The target is a DUF1508 domain-containing protein from Pseudomonadaceae, possibly just one domain of it. Its binding site centers on a helix, flanked by strand and loop residues, and the binder is a nanobody.

Target sequence: MSGWFELKKSSSGTWRVRLKTAEATLLDKGQFDDRAAAEASIALFRENCVHPERYVRRIDSSGKNYFKLRSANRDIITKSHLYDSEPTLDKAIETIMRVGTTQLIKEA

Starting nanobody: QVQLQESGGGLVQAGGSLRLSCAASGRLSGVNLLGWFRQAPGTEREFVAAISLKGGRTYYADSVKGRFTISIDKAKNTVYLQMNSLKPEDTAVYYCAAIGILSTGNVYLYWGQGTQVTVSS

Co-folded model of the target and the binder:
């Protein structure tokens, strides 16, 4: 399985980053004010996503599962999509840990 | 706060090499990565390379991978960019950057003043 980051400038001028595979969008983070901030966010994500202890699992008010990815200093880098079950969240984390260091960036 | 001082820019012929240095001083406690961006006239600053302060992992833009090497001397808080096989399209002002994250999750960068690299054909 391979993954890539998609880097896109919106019509409003803000930038968005997605982590994708052929099967899924695993992360979707917007509205960066400039390209440099968006690209820095990719580098920060690559640095942190390989550390299983940096994924903090949570349950929202509707009972859906998600994670927060944290830096070594415990600052929140991003939050995941909502997942229907703990096993599906765990699978997403495993996939992200495998593909999240991809060097591929596609500009859309 | 963080002070970044670049050096090593200049004029070089295509195929040549340059080594950029960036001395970082001041408060680095919130900084995750040190790195380089570049800006040609009429463009946005674009990512070139970064290195992790803790793990030493390196990250490169596709356009420079295999030609540029980033490294760090932690004792001096100095990051280096070795640029080989330079092409005219590498011509830009190169900025050192310190990359951090706020408790809110917002990414921010501290910038150096920039150093000009000009690659002639």
């Amino acid at each position: 399985m391979s993954g890539w980051f998609e880097l896109k400038k919106s019509s409003s001028g803000t930038w968005r980053v997605r982590l994708k595979t052929a099967e899924a969008t695993l992360l979707d983070k917007g509205q960066f004010d400039d390209r440099a901030a968006a690209e820095a966010s990719i580098a920060l994500f690559r640095e942190n996503c390989v550390h299983p202890e940096r994924y903090v699992r949570r349950i929202d008010s509707s009972g859906k599962n998600y994670f927060k990815l944290r830096s070594a200093n415990r600052d929140i880098i991003t939050k995941s999509h909502l997942y229907d079950s703990e096993p599906t969240l765990d699978k997403a984390i495993e996939t992200i840990m495998r593909v999240g260091t991809t060097q591929l960036i596609k500009e859309a | 706060q963080v002070q970044l001082q670049e050096s090593g820019g200049g004029l070089v012929q295509a195929g040549g090499s340059l080594r950029l240095s960036c001395a970082a001083s001041g408060r680095l406690s919130g900084v995750n990565l040190l790195g380089w961006f570049r800006q040609a006239p009429g463009t946005e600053r674009e990512f070139v390379a970064a290195i992790s302060l803790k793990g030493g992992r390196t990250y490169y833009a596709d356009s420079v991978k295999g030609r540029f090497t980033i490294s760090i001397d932690k004792a001096k808080n100095t990051v280096y960019l070795q640029m080989n096989s330079l092409k005219p399209e590498d011509t830009a002002v190169y900025y050192c950057a310190a990359i951090g994250i706020l408790s809110t999750g917002n990414v921010y960068l501290y910038w150096g003043q920039g150093t000009q690299v000009t690659v002639s054909s």

Numbering runs sequentially along each chain, without an antibody scheme. All structures and outcomes here come from computed predictions, not from measurements. Each trial is compared with the reference, the best design up to that point.

## Trial 1

Q: What does G55L/Y59K/I99V do to the starting design?

A: It is predicted to diminish binding sharply, and the model cannot place the binder reliably. In CDR2, G55 has no stable contact, while Y59 lies against target R46 and E47 and hydrogen-bonds to E47. I99 in CDR3 covers target A40 and L44. Losing the aromatic ring or shortening I99 could matter, but the swaps cannot be separated.

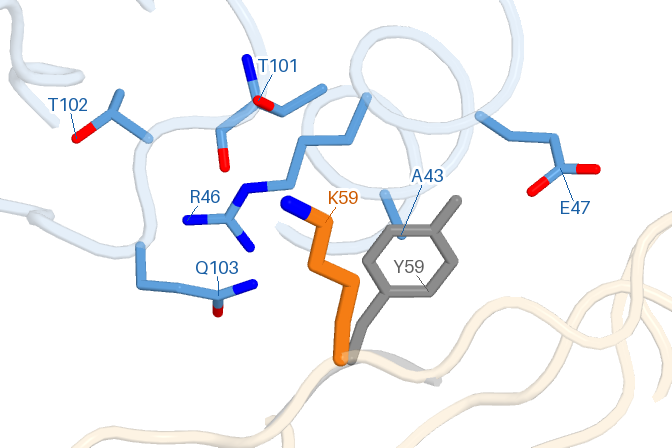
Y59K overlaid on the earlier pose near target A43, R46 and E47, with the old side chain gray, the new one orange and target residues blue. These views use one predicted model apiece and draw its polar contacts as dashes; a bond that most other predictions lack is treated as absent in the text.

## Trial 2

Q: How does I101L in CDR3 fare?

A: Predicted binding is essentially unchanged. Leucine keeps isoleucine's contacts with target D75 and I77 and adds L44, while binder G105 loses its backbone hydrogen bond to target K29. Either hydrophobic shape seems acceptable, and the reference stays.

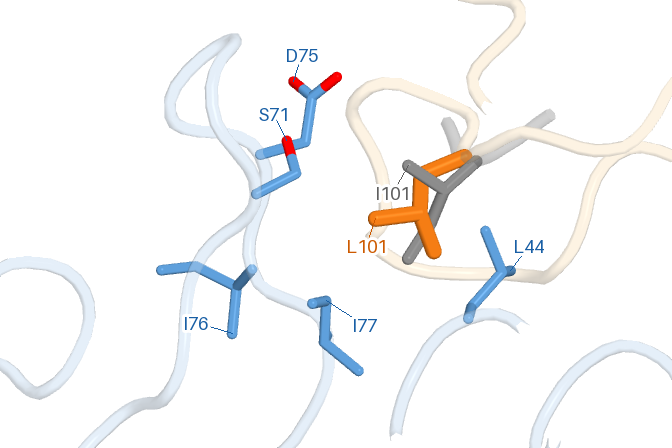
I101L beside target L44, D75 and I77.

## Trial 3

Q: What about S52T/K54S in CDR2 with L102F in CDR3?

A: The prediction is about level. T52 rests against target E47 where serine made a hydrogen bond, and binder R57 gains a salt bridge to E47, perhaps compensating. S54 gives up a faint contact with target A72, and residue 102 only grazes target D75 either way. None is kept.

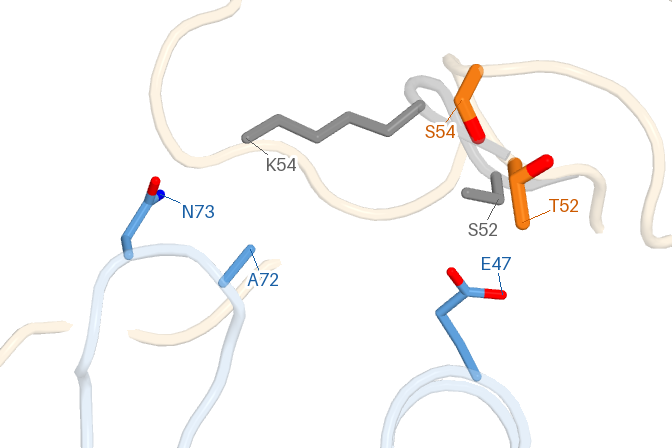
S52T/K54S near target E47, A72 and N73.

## Trial 4

Q: What happens with N32D in CDR1?

A: It is predicted to boost binding greatly and becomes the reference. Both side chains lie against target L44, and binder L109 gains contact with target A36. These small differences do not explain so large a gain. Aspartate adds negative charge at nearly the same size, so electrostatics may contribute.

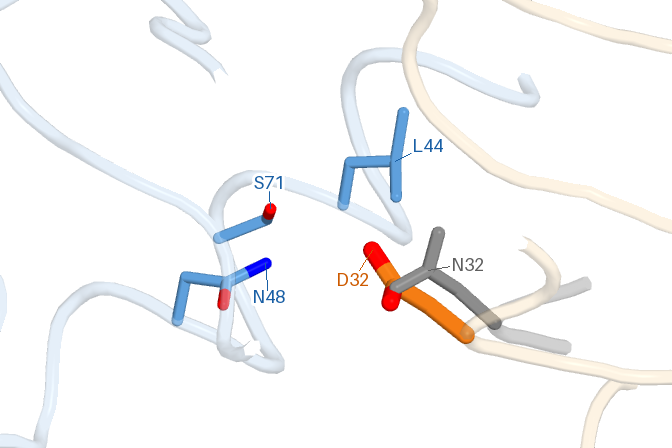
N32D beside target L44, N48 and S71.

## Trial 5

Q: With D32 in place, what does I101V do?

A: It comes out about even in the prediction and is not adopted. Valine is one carbon smaller but still reaches target D75 and I77, suggesting that this CDR3 position does not need the extra carbon.

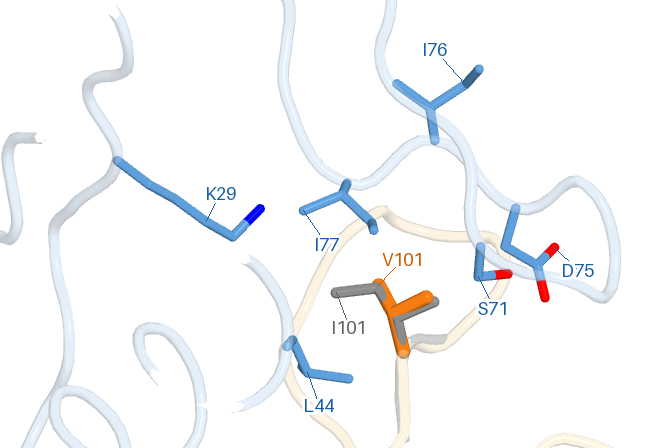
I101V among target L44, D75 and I77.

## Trial 6

Q: How does D32S/V107K/L109Y compare?

A: This variant is far less likely to bind, by the model, which finds no dependable arrangement. In the reference, D32 touches target L44, while in CDR3 V107 meets target F32, S41 and L44, and L109 covers target A36 and A40. A charge and a bulky ring may suit this largely nonpolar surface poorly, though D32 is lost too.

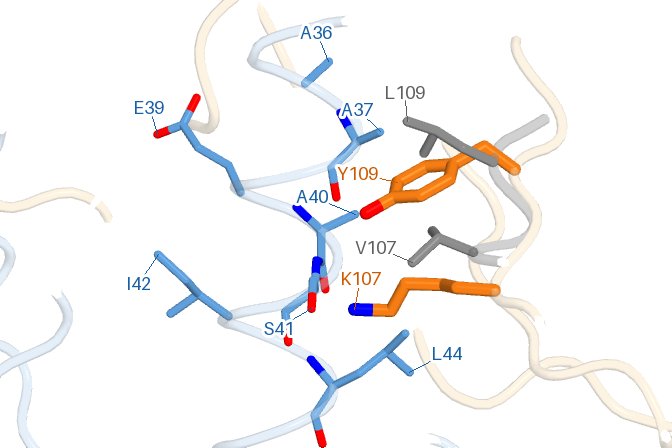
V107K/L109Y overlaid on the earlier pose near target A36, A40, S41 and L44.

## Trial 7

Q: What is the effect of G105S in CDR3?

A: The predicted effect is negative. Glycine's backbone hydrogen bond to target K29 gives way to one between the backbones of S105 and target I76. Binder V107 also loses target F32, despite gains elsewhere. Serine permits fewer backbone shapes and may shift the loop in this setting.

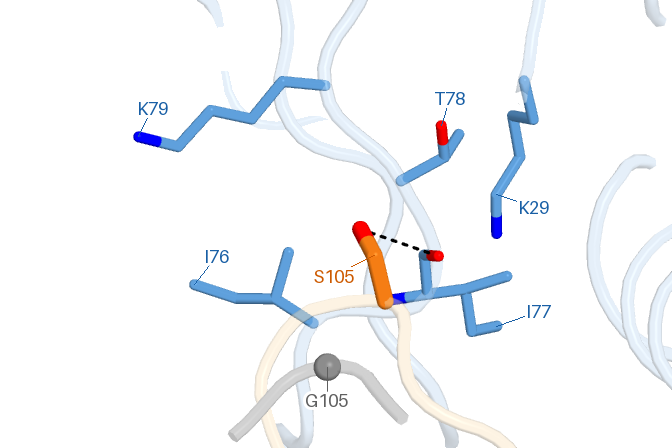
G105S near target K29, I76 and I77.

## Trial 8

Q: What does R57K in CDR2 change?

A: Predicted binding holds steady, so the reference stands. Arginine forms a salt bridge with target E47, whereas lysine, also positive, only brushes it. That bridge appears dispensable.

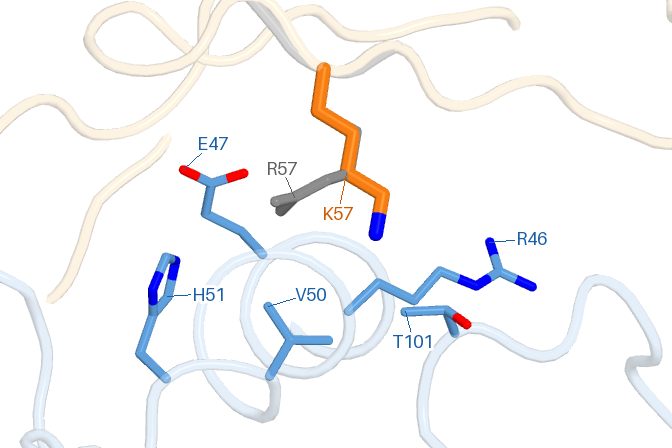
R57K near target R46, E47 and V50.

## Trial 9

Q: How does G55S/S103P/G105S fare?

A: It ties with the reference in the prediction and is not kept. S55 adds a hydrogen bond to target E47, and P103 in CDR3 skims target D75 as serine does. S105 now retains the backbone bond to target K29 and also bonds to the backbone of target I76. Its companions apparently offset the cost of G105S alone.

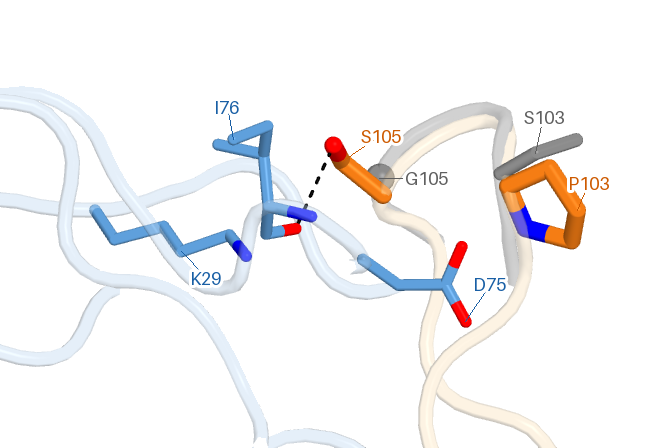
S103P/G105S beside target K29, D75 and I76.

## Trial 10

Q: What happens with I99W?

A: The result is a much poorer predicted binder. Tryptophan touches target A40 and hydrogen-bonds to its backbone, but loses isoleucine's contact with target L44. Binder V107 and L109 also lose target F32 and A36, respectively. The large ring probably disturbs the close fit of CDR3 against the helix.

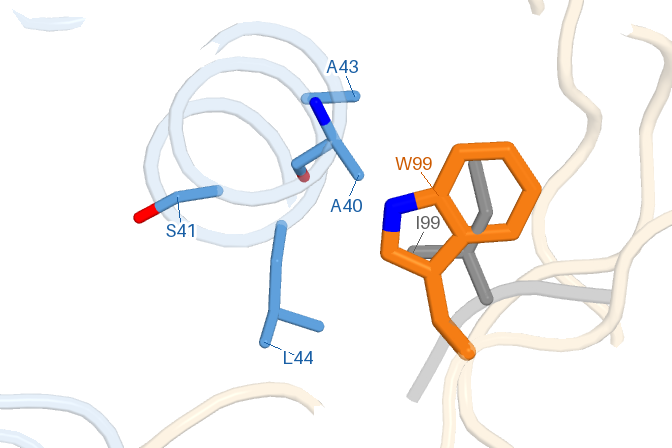
I99W against target A40, A43 and L44.

## Trial 11

Q: What does I101V/S103P/G105S do?

A: It comes out ahead in the prediction and becomes the reference. V101 keeps target D75 and I77, P103 now sits firmly against D75, and S105 hydrogen-bonds to both target K29 and I76. Binder Y59 loses its bond to the backbone of target E47. Proline may stiffen CDR3 in a useful shape, but the credit belongs to the combination, since neither I101V nor G105S helps alone.

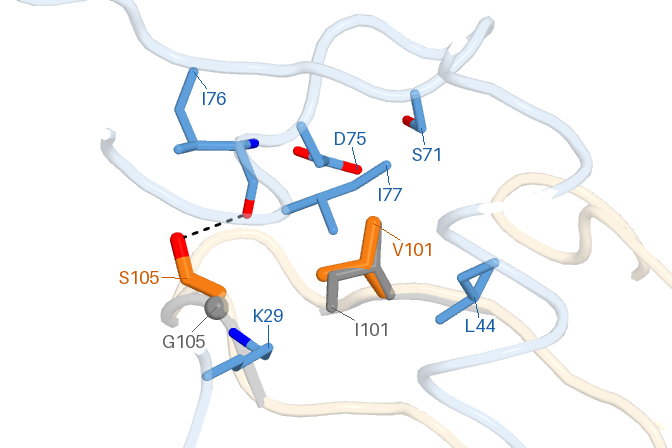
I101V/G105S near target K29, D75, I76 and I77.

## Trial 12

Q: How does D32M compare?

A: Methionine makes a poorer predicted binder. In this reference, D32 touches target L44 and hydrogen-bonds to target N48, and M32 keeps only the L44 contact. Binder L33, P103 and S105 also lose contacts, though framework E44 gains some. A short, acidic side chain seems to suit this spot better than a long, nonpolar one.

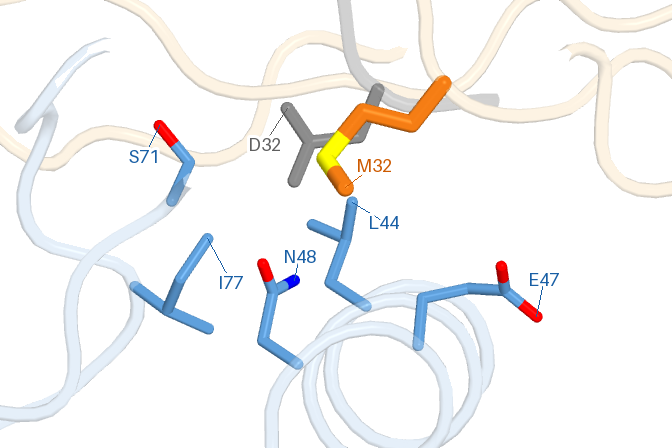
D32M beside target L44, N48 and S71.

## Trial 13

Q: What is the effect of L109F?

A: The predicted effect is strongly negative, and the binder's placement becomes uncertain. Leucine fits against target A36, A37 and A40. These alanines let the binder approach the helix closely, probably leaving too little room for a rigid ring.

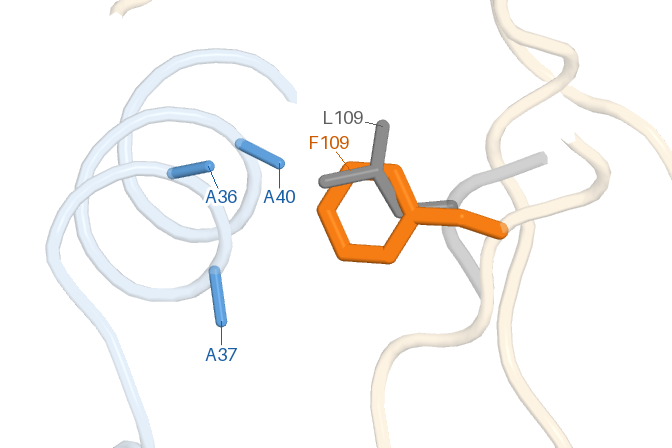
L109F against target A36, A37 and A40.

## Trial 14

Q: What about K54S/G55S/L102D?

A: Predicted binding hardly moves, and the reference stays. S55 adds a hydrogen bond to target E47, while residues 54 and 102 remain marginal, near target A72 and D75, respectively. Binder D32 switches its hydrogen bond from target N48 to N73. An extra polar contact evidently need not bring a net gain.

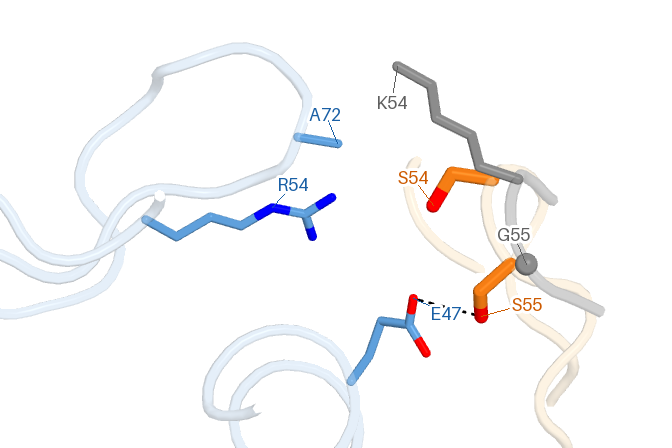
K54S/G55S near target E47, R54 and A72.

## Trial 15

Q: How does I99E fare?

A: It falls far behind in the prediction, with no trustworthy model of the complex. Isoleucine covers nonpolar target A40 and L44. Glutamate would probably bury a charge there without a partner.

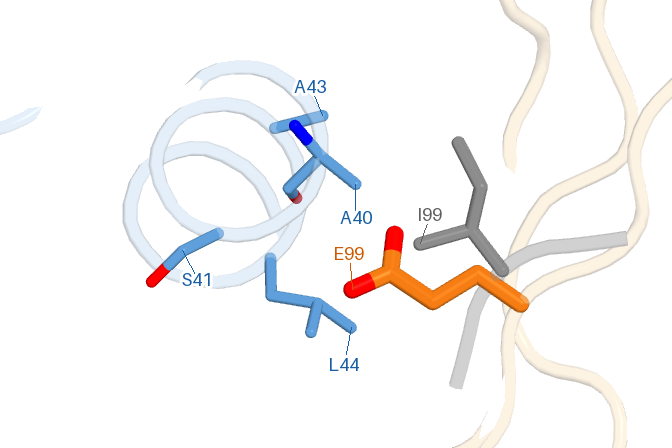
I99E overlaid on the earlier pose near target A40, A43 and L44.

## Trial 16

Q: What happens with D32Y/Y59E/S105H?

A: The set is predicted to diminish binding greatly. Y32 trades the hydrogen bond to target N48 for bonds to S71 and D75. E59 forms a salt bridge with target R46 but loses E47, and H105 touches target I76 without serine's hydrogen bonds. Binder V101 and P103 lose target D75. The new bonds apparently cannot replace the old fit, though no single swap can be blamed.

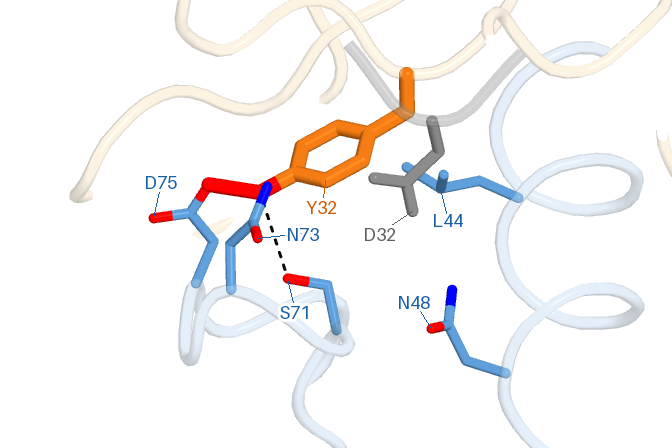
D32Y among target L44, N48, S71 and D75.

## Trial 17

Q: How does R57Q/P103R/S105V compare?

A: By the model, it is much less likely to bind. Q57 replaces faint contacts with hydrogen bonds to target N48 and A72, while binder D32 loses its bond to N48. R103 leaves target D75 and just grazes I76. V105 touches target K29 but makes neither of serine's hydrogen bonds. Disruption of the CDR3 loop is one plausible cause.

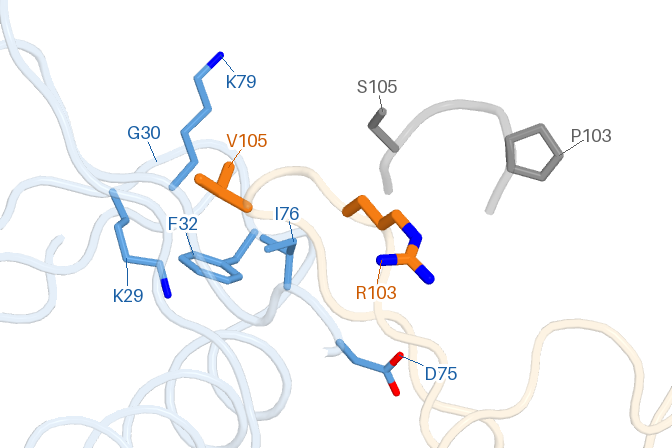
P103R/S105V near target K29, D75 and I76, with the old binder overlaid on the new pose.

## Trial 18

Q: What does L33R/Y59S/G100V do?

A: It comes out far behind in the prediction, without a reliable binding position. L33 in CDR1 normally lies against target A43, L44 and E47, Y59 covers target R46 and E47, and G100 in CDR3 skims target L44. Added charge, a lost ring and crowding could each contribute.

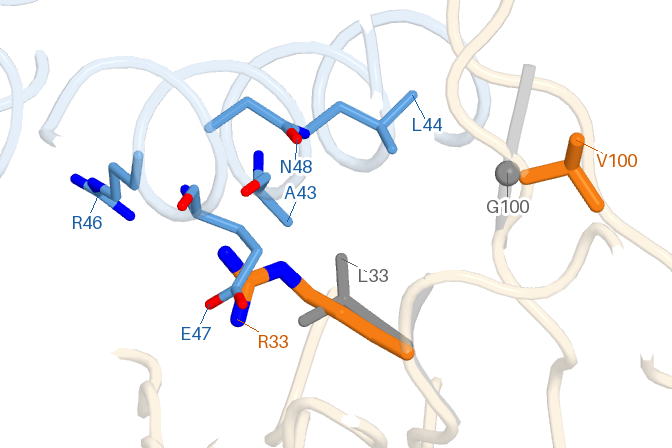
L33R/G100V overlaid on the earlier pose near target A43, L44 and E47.

## The best design

The best design comes from trial 11 and carries N32D/I101V/S103P/G105S. It is a far better predicted binder than the start, with a confidently modelled interface.

Final sequence: QVQLQESGGGLVQAGGSLRLSCAASGRLSGVDLLGWFRQAPGTEREFVAAISLKGGRTYYADSVKGRFTISIDKAKNTVYLQMNSLKPEDTAVYYCAAIGVLPTSNVYLYWGQGTQVTVSS

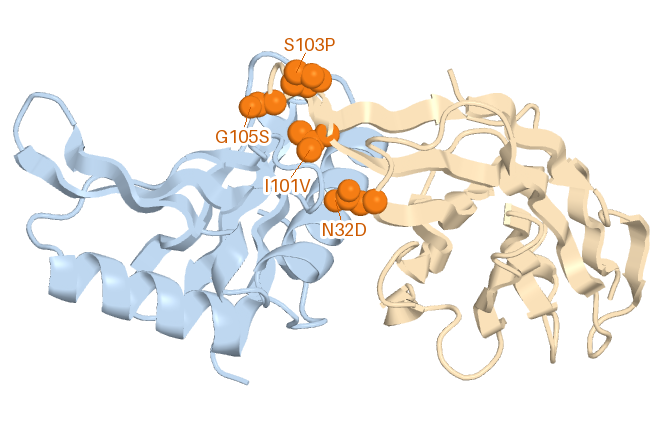
The final complex, with the target pale blue, the binder pale orange and side chains that differ from the start as orange spheres.

## What this target wants

The predictions favor aliphatic side chains along the target helix from A36 to L44, supplied by binder L33, I99, V107 and L109, with framework F37, F47 and W111 alongside. The clearest things to avoid are tryptophan or glutamate at binder position 99 and phenylalanine at 109.

At binder position 32, near target L44 and N48, they favor aspartate over asparagine or methionine. Binder S52 and Y59 hydrogen-bond to target E47, and Y59 looks worth keeping, although it is only ever replaced alongside other swaps.

Facing target K29 and D75 to I77, the predictions favor binder V101, P103 and S105 as a set. Position 101 tolerates isoleucine, leucine or valine, while the peripheral positions 54, 55, 57 and 102 accept some changes with little net effect. New hydrogen bonds or salt bridges offer no predicted advantage here when they come at the expense of the existing fit.